The starting design is an antibody Fv set against a glutaredoxin from Thermaceae.

Target sequence: MIRVYGLTGCGPCEVVKLFLKQKNLPFEFLDVQESPEARQKVLEMVGTLTAGVVLEVNGEPIALSGVSIPKLEAWYQEYLRRWRT

Starting design: VH: QVQLVQSGAEVKKPGSSVKVSCKASGGSISTDPLSWVRQAPGQGLEWMGWIFPLIDALNYAQKFQGRVIITADESSNTAYMELNSLKSEDTAVYYCAKLVELPEKKPSPRGTYALAIWGQGTMVTVSS VL: DIVLTQTPLSLPVSLGDQASISCRSSQSLLDSDGNNYLHWYLQKPGQSPKLLIYKVSNRASGVPDRFSGSGSGTDFTLKISRVEAEDLGVYFCSQNRYTTRATFGAGTKLELK

A model of the two together, with the target as the first chain:
């Protein structure tokens, strides 16, 4: 299960969502400003609230410091190695 | 075979900044997460944050948010931790440590990772 | 944050004694996969910490079988069946329920009587 934590309408968030759709990876988007539960989950997993995008795969989070297609492709190769083997 | 070698000890005045380097050999700085952990004299270990350069991921402990900057330079195979607005309470040994995948008898979806490779530590002393 | 409480903070021993060190977590470390992501480190004077036991009971490479770990949920124990001089130092428990985000116990100093 993939969850994307971010803000509705933020540019980096939209890039991540589009990338996951292109890879045919189902995901849930959670808006941390609109959902107190999502905010609390990010704080629990990451230890702080961040302005960046948080990707969670099967309960394991990463906080992206920047979003670009080459970095998302690197993430995708890591995802395949770690979760699809 | 991966080794982490850190920069030398530093003596700093309050209000200044320090930047500690951590150079990897026998492996890449960028392909696995690397953490910074500090230890004040006679005290325990305190996690400061981590970086995973391959995927541009970065996270800081809340206590250090706004004062710490963790970076990596892939061309020199070196990570850096900069701590700003130093106080006497920041006197500590600063370690870089690499998150390493460990053997499992039964594979799990998550895998098992722990801080298994540590740099030698860098003493930072903050005094007037 | 998850707080790890170690007892005792100091453990005086004679060589050859059995030693037992406790680590208690403020929250269950039992993950949905049935594993507890609790690790033990040994730090000898003037040295960096070294991984000793990972995921409760697995010895890291080169760690003698006199070291054993046990526990689940919130209560964990490290045992040394026969303490040797090279075992002296400070033992830390650590958790990384989220893989990259770790916390540490305050440490237990194993020292000669």
């Amino acid at each position: 299960m993939i969850r994307v934590y971010g803000l509705t309408g933020c540019g980096p968030c939209e890039v991540v969502k589009l990338f996951l759709k292109q890879k045919n990876l189902p995901f849930e988007f959670l808006d941390v400003q609109e959902s107190p539960e999502a905010r609390q989950k990010v704080l629990e997993m990451v230890g702080t609230l961040t302005a960046g995008v948080v990707l969670e795969v099967n309960g394991e989070p990463i906080a992206l410091s920047g979003v670009s297609i080459p970095k998302l492709e690197a993430w995708y190769q890591e995802y395949l190695r770690r979760w699809r083997t | 075979q991966v080794q982490l070698v850190q920069s030398g000890a530093e003596v700093k005045k309050p209000g200044s900044s320090v930047k500690v380097s951590c150079k990897a050999s026998g492996g890449s700085i960028s392909t696995d997460p690397l953490s910074w952990v500090r230890q004040a004299p006679g005290q325990g270990l305190e996690w400061m944050g981590w970086i995973f350069p391959l995927i541009d991921a970065l996270n800081y402990a809340q206590k250090f948010q706004g004062r710490v900057i963790i970076t990596a330079d892939e061309s020199s195979n070196t990570a850096y931790m900069e701590l700003n607005s130093l106080k006497s309470e920041d006197t500590a040994v600063y370690y870089c440590a690499k998150l390493v995948e460990l053997p499992e008898k039964k594979p799990s979806p998550r895998g098992t990772y722990a801080l298994a490779i540590w740099g030698q530590g860098t003493m930072v002393t903050v005094s007037s | 944050d998850i707080v790890l409480t170690q007892t005792p903070l100091s453990l005086p021993v004679s060589l050859g004694d059995q030693a037992s060190i406790s680590c208690r977590s403020s929250q269950s470390l039992l993950d949905s996969d049935g594993n507890n992501y609790l690790h033990w480190y040994l730090q000898k004077p003037g040295q960096s910490p070294k991984l000793l036991i990972y995921k409760v009971s697995n010895r890291a490479s080169g760690v003698p079988d006199r070291f054993s770990g046990s526990g689940s949920g919130t209560d964990f124990t490290l045992k040394i069946s026969r303490v040797e001089a090279e075992d002296l130092g400070v033992y830390f428990c650590s958790q990384n329920r989220y893989t990259t985000r770790a916390t540490f116990g305050a440490g237990t100093k194993l020292e000669l009587k």

Prefixes H: and L: mark the heavy and light chains, and target residues have none. Numbering runs sequentially along each chain. Every structure and binding outcome here is computed, and none has been measured.

CDR-H2 lies across the target's strand residues Ile62 and Ala63, the loop at Ser65, and the helix bearing Lys71, Ala74, Trp75 and Glu78. CDR-H3 reaches Glu60, Arg82 and Trp83, while CDR-L3 meets Glu44 through Gly47, Glu60 and Pro61. This design is the first running best.

Problem: What does the mutation H:Pro109Ser do in CDR-H3?

Solution: Predicted binding is about the same. Proline rests against Trp83, whereas serine only grazes it and Asn58, so that packing seems to matter little. The starting design stays.

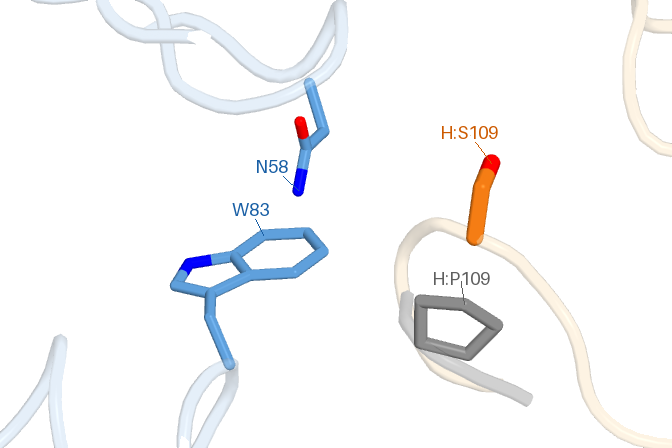
H:Pro109Ser near Asn58 and Trp83, with the old side chain gray, the new one orange and target residues blue. These views use one predicted model apiece and draw its polar contacts as dashes; the description keeps to bonds found in a majority of the models.

Problem: How does H:Phe52Trp fare in CDR-H2?

Solution: This candidate is predicted to bind far better and becomes the running best. Phenylalanine lies against Glu78; tryptophan keeps that contact and also reaches Ile62, while H:Leu54 gains contact with Glu78. Bridging helix and strand may contribute, outweighing hydrogen bonds lost from H:Asp56 to Ser65 and from L:Thr99 to Arg82.

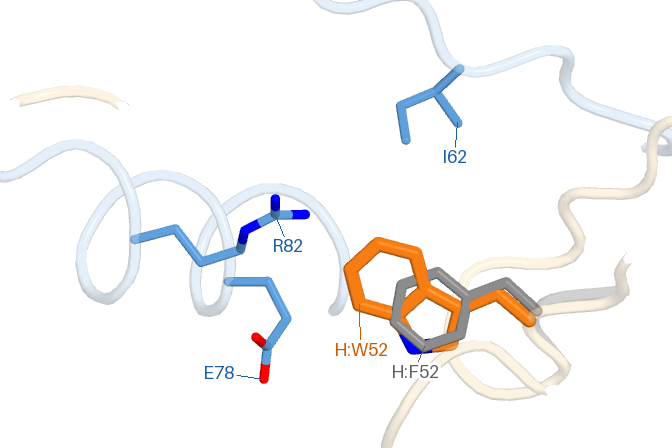
H:Phe52Trp with Ile62, Glu78 and Arg82.

Problem: What follows from H:Leu58Pro, further along that loop?

Solution: It is expected to hurt badly and is dropped. Leucine lies against Ser65 and forms a backbone-to-backbone hydrogen bond with Ala63. Proline lacks an amide hydrogen and restricts the backbone, which could disrupt this pairing, but the candidate cannot be placed reliably enough to tell.

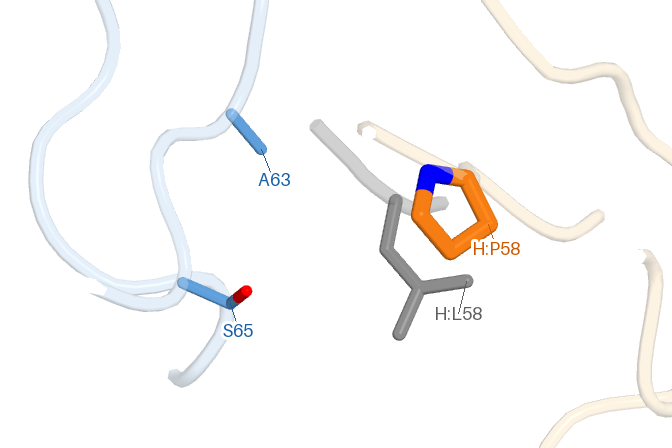
H:Leu58Pro with Ala63 and Ser65.

Problem: What about L:Thr99Ser in CDR-L3?

Solution: No real change in binding is expected, so threonine stays. Either residue hydrogen-bonds to Glu60 through backbone and side chain, suggesting that the methyl group is dispensable. New contacts with Arg82, including a salt bridge from H:Asp32, bring no evident benefit.

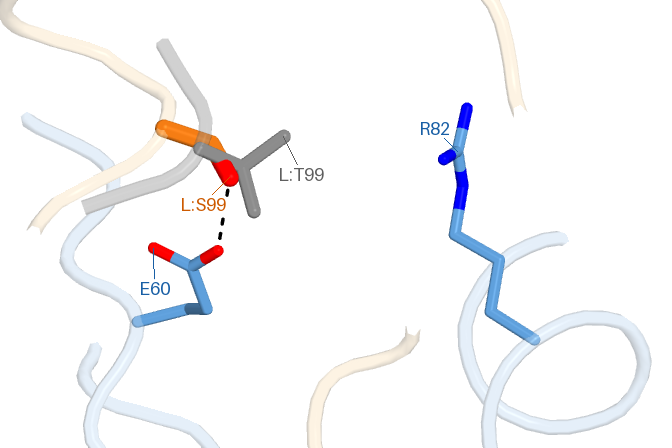
L:Thr99Ser with Glu60 and Arg82.

Problem: What happens with H:Trp52His?

Solution: The prediction is about level with the running best, which keeps tryptophan. Histidine only brushes Ile62 and Glu78, though H:Trp50 and H:Ile55, respectively, take up those contacts. Ring size alone therefore cannot explain tryptophan's advantage over phenylalanine. Neighbours may compensate, or the ring NH shared by histidine and tryptophan may suit the surroundings of Glu78, although no such hydrogen bond is seen.

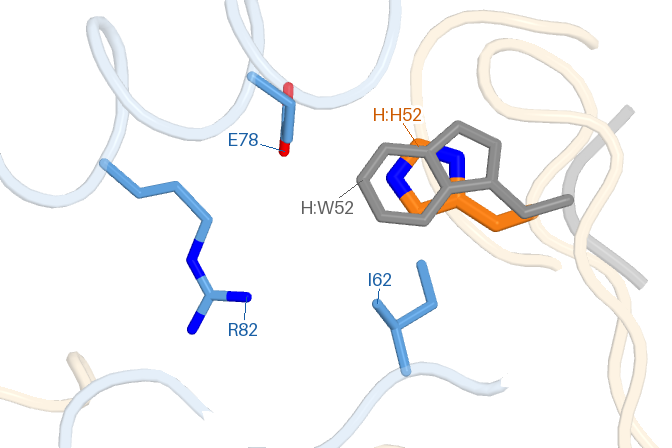
H:Trp52His with Ile62, Glu78 and Arg82.

Problem: Where does H:Leu54Pro in CDR-H2 leave the design?

Solution: It is predicted to bind much worse, and leucine is retained. Leucine covers Ala74 and Glu78, while proline scarcely reaches Ala74. Backbone hydrogen bonds from H:Pro53 to Lys71 and from H:Asp56 to Ser65 also disappear, suggesting that proline reshapes the loop.

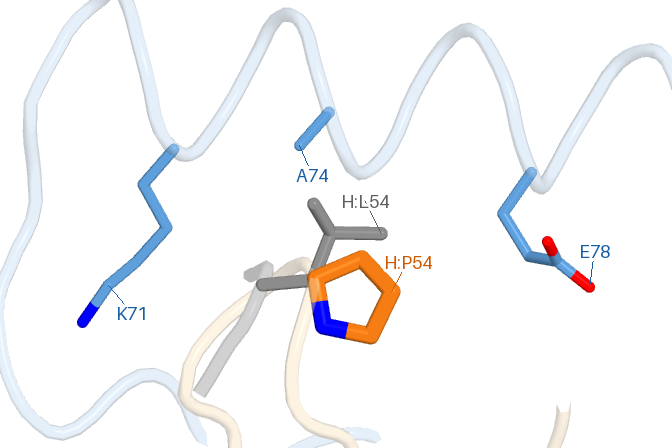
H:Leu54Pro with Lys71, Ala74 and Glu78.

Problem: How does H:Leu58Arg compare?

Solution: A large loss in binding is predicted, so it is set aside. Arginine makes only glancing contact with Ala63 and Ser65, and the backbone pairing with Ala63 is gone, as is that between H:Asp56 and Ser65. A new salt bridge from H:Asp56 to Lys71 does not compensate. Both substitutions at this position are consistent with leucine helping to seat the loop along the strand.

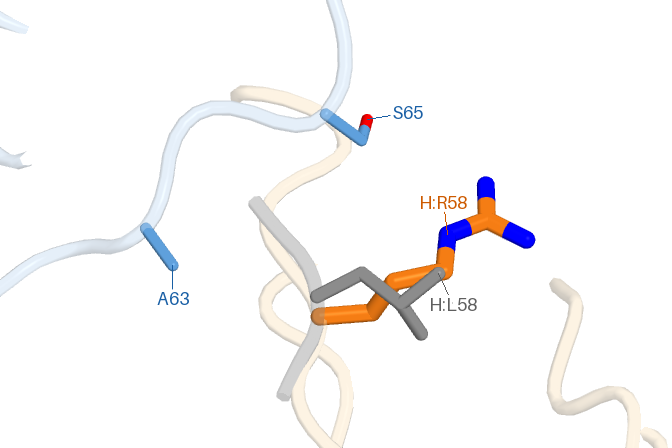
H:Leu58Arg with Ala63 and Ser65.

Problem: What is the effect of H:Asp56Leu in the same loop?

Solution: The mutation is expected to hurt and is not kept. Leucine preserves the backbone bonds to Ser65 and the contact with Lys71, and adds Gly66, so the contacts alone do not explain the loss. Plausibly, a negative charge suits the neighbourhood of Lys71 better than a hydrocarbon does.

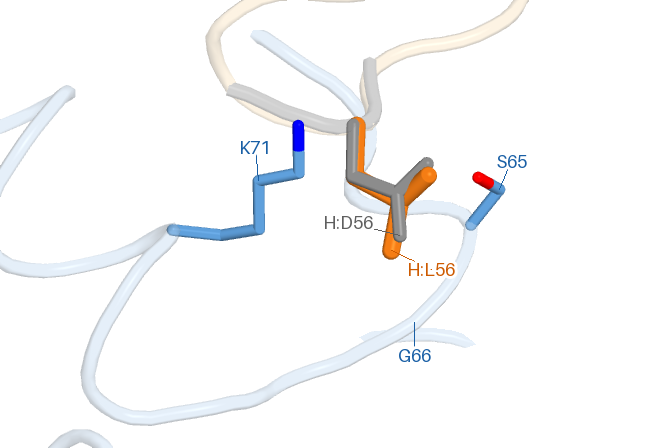
H:Asp56Leu with Ser65, Gly66 and Lys71.

Problem: What comes of swapping isomers with H:Ile55Leu?

Solution: This candidate is predicted to bind far worse, leaving the running best unchanged. Isoleucine nestles against Ile62, Ala74 and Trp75, and leucine keeps only the helix contacts. That difference seems small for such a loss. Moving the branch away from the beta carbon may alter the fit or the loop's preferred shape.

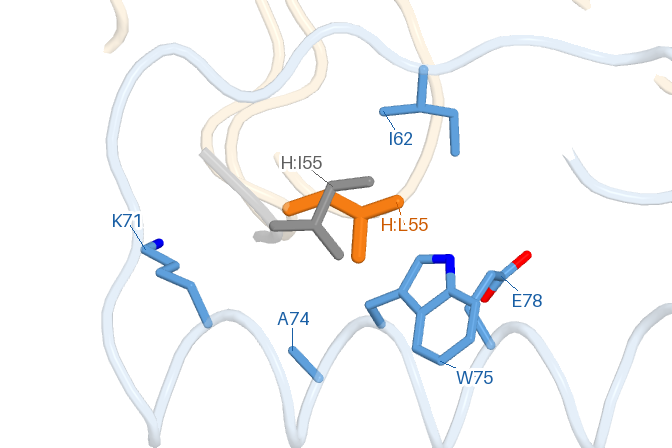
H:Ile55Leu with Ile62, Lys71, Ala74, Trp75 and Glu78.

Problem: How does CDR-L3 respond to L:Tyr98Asp?

Solution: The change is expected to hurt severely, and tyrosine stays. Tyrosine hydrogen-bonds to Glu44 and lies against Met45 and Pro61. The candidate has no dependable modelled position, but aspartate would remove the ring and bring negative charge toward Glu44, either of which could be costly.

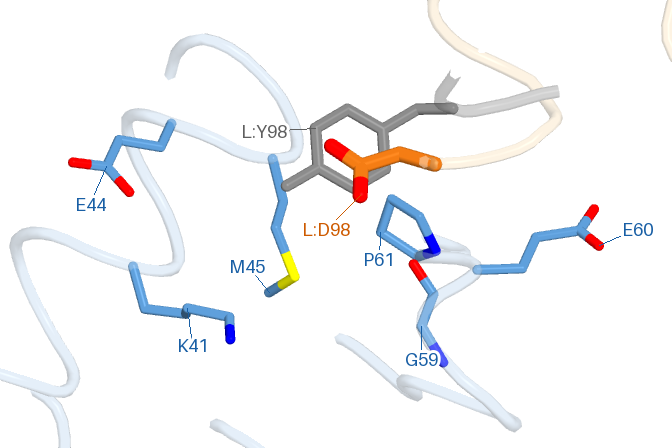
L:Tyr98Asp with Lys41, Glu44, Met45, Gly59, Glu60 and Pro61.

Problem: And next door, what does L:Thr99Arg do?

Solution: It is predicted to bind worse and is discarded. The backbone bond to Glu60 survives, but the side-chain bond is lost, and no salt bridge replaces it despite the opposite charges. Since serine is tolerated, a short hydroxyl side chain appears to suit this position.

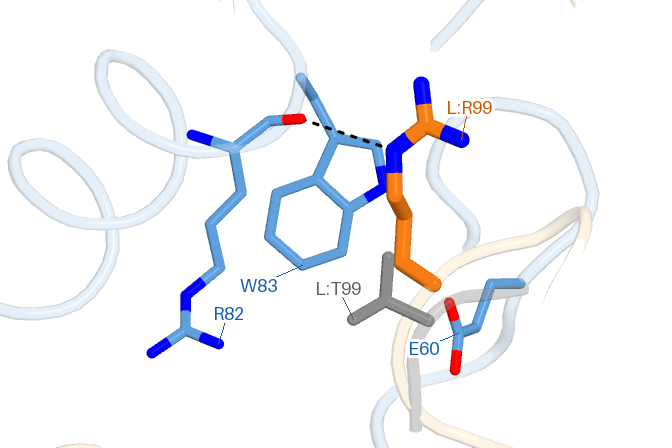
L:Thr99Arg with Glu60, Arg82 and Trp83, the old binder overlaid on the new pose.

Problem: What results from H:Glu101Trp in CDR-H3?

Solution: Predicted binding falls steeply, so glutamate remains. Its salt bridge with Arg81 gives way to tryptophan lying against Arg82, and L:Arg101 loses its hydrogen bond to the Val46 backbone. This positively charged stretch of helix seems better served by an acid than by a bulky ring.

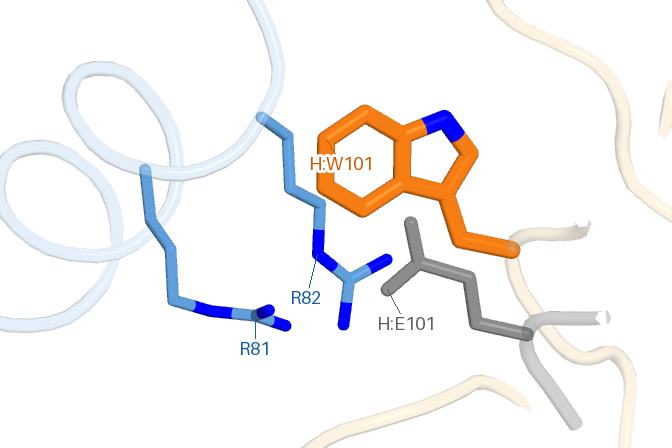
H:Glu101Trp with Arg81 and Arg82.

Problem: Back in CDR-H2, how does H:Ile55Val fare?

Solution: It is predicted to bind better and joins H:Phe52Trp in the running best. Valine keeps Trp75 but gives up Ile62 and Ala74, so added contact is not the explanation. Leucine also loses Ile62, making that loss an unlikely cause of its poor result. Valine shares isoleucine's beta branch and may preserve the loop's shape with less crowding.

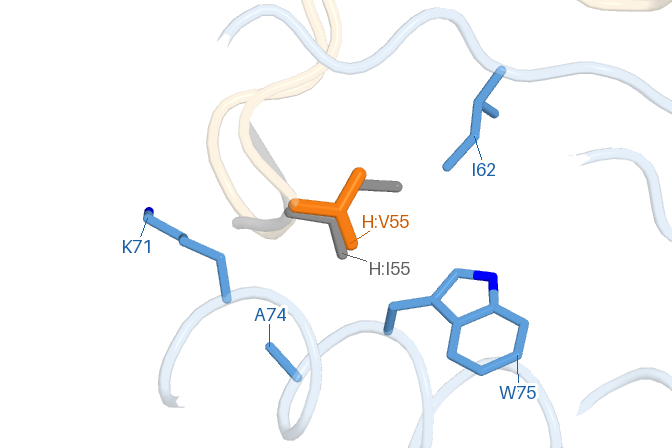
H:Ile55Val with Ile62, Lys71, Ala74 and Trp75.

Problem: What does reversing a charge in CDR-H3 with H:Arg110Asp do?

Solution: The reversal is expected to hurt greatly and is not carried forward. Arginine lies against Glu60 and forms a salt bridge with it. Aspartate would likely turn that attraction into repulsion, though the candidate's placement is too uncertain to confirm this.

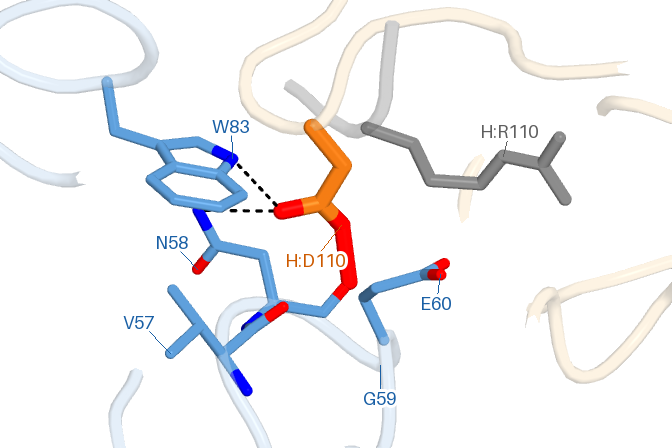
H:Arg110Asp with Val57, Asn58, Gly59, Glu60 and Trp83.

Problem: What happens with L:Thr100Ser in CDR-L3?

Solution: The mutation is expected to help and enters the running best. Threonine only skims Pro61, whereas serine hydrogen-bonds to the Met45 backbone. L:Arg101 also gains a bond to the Leu43 backbone, and H:Ala57 meets Ile62. Removing the methyl may let the loop settle closer to the end of the target's helix.

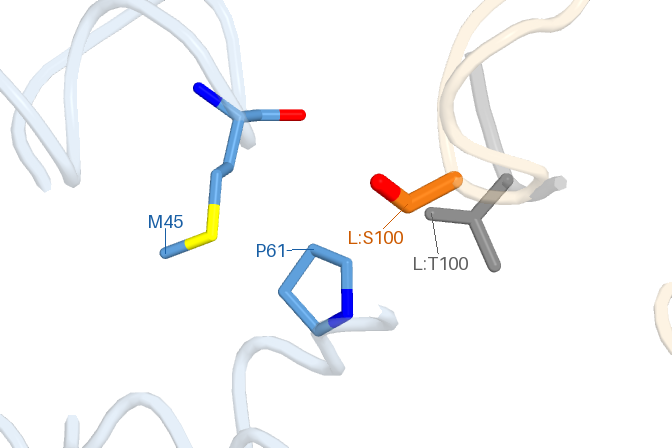
L:Thr100Ser with Met45 and Pro61.

The best design overall is H:Phe52Trp/H:Ile55Val/L:Thr100Ser. It is predicted to bind far better than the start, and its interface is modelled with confidence.

Final design: VH: QVQLVQSGAEVKKPGSSVKVSCKASGGSISTDPLSWVRQAPGQGLEWMGWIWPLVDALNYAQKFQGRVIITADESSNTAYMELNSLKSEDTAVYYCAKLVELPEKKPSPRGTYALAIWGQGTMVTVSS VL: DIVLTQTPLSLPVSLGDQASISCRSSQSLLDSDGNNYLHWYLQKPGQSPKLLIYKVSNRASGVPDRFSGSGSGTDFTLKISRVEAEDLGVYFCSQNRYTSRATFGAGTKLELK

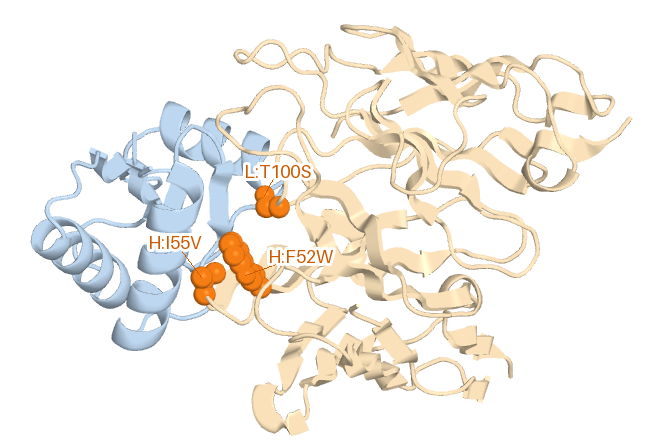
The whole final complex, with the target pale blue, the binder pale orange and side chains that differ from the start as orange spheres.

The predictions favor a CDR-H2 whose backbone pairs with Ala63 and Ser65. That loop does best with tryptophan or histidine at H:52 near Ile62 and Glu78, leucine at H:54 and H:58, a small beta-branched valine at H:55 against Trp75, and aspartate at H:56 beside Lys71. In CDR-H3 they favor complementary charges, with H:Glu101 facing Arg81 and H:Arg110 facing Glu60, while H:109 accepts proline or serine. In CDR-L3 they favor tyrosine at L:98 against Glu44, Met45 and Pro61, a short hydroxyl side chain at L:99 for Glu60, and serine at L:100 for the Met45 backbone.

The same predictions argue against proline at H:54 or H:58, leucine at H:55 or H:56, arginine at H:58 or L:99, tryptophan at H:101, and acids placed near Glu44 or Glu60.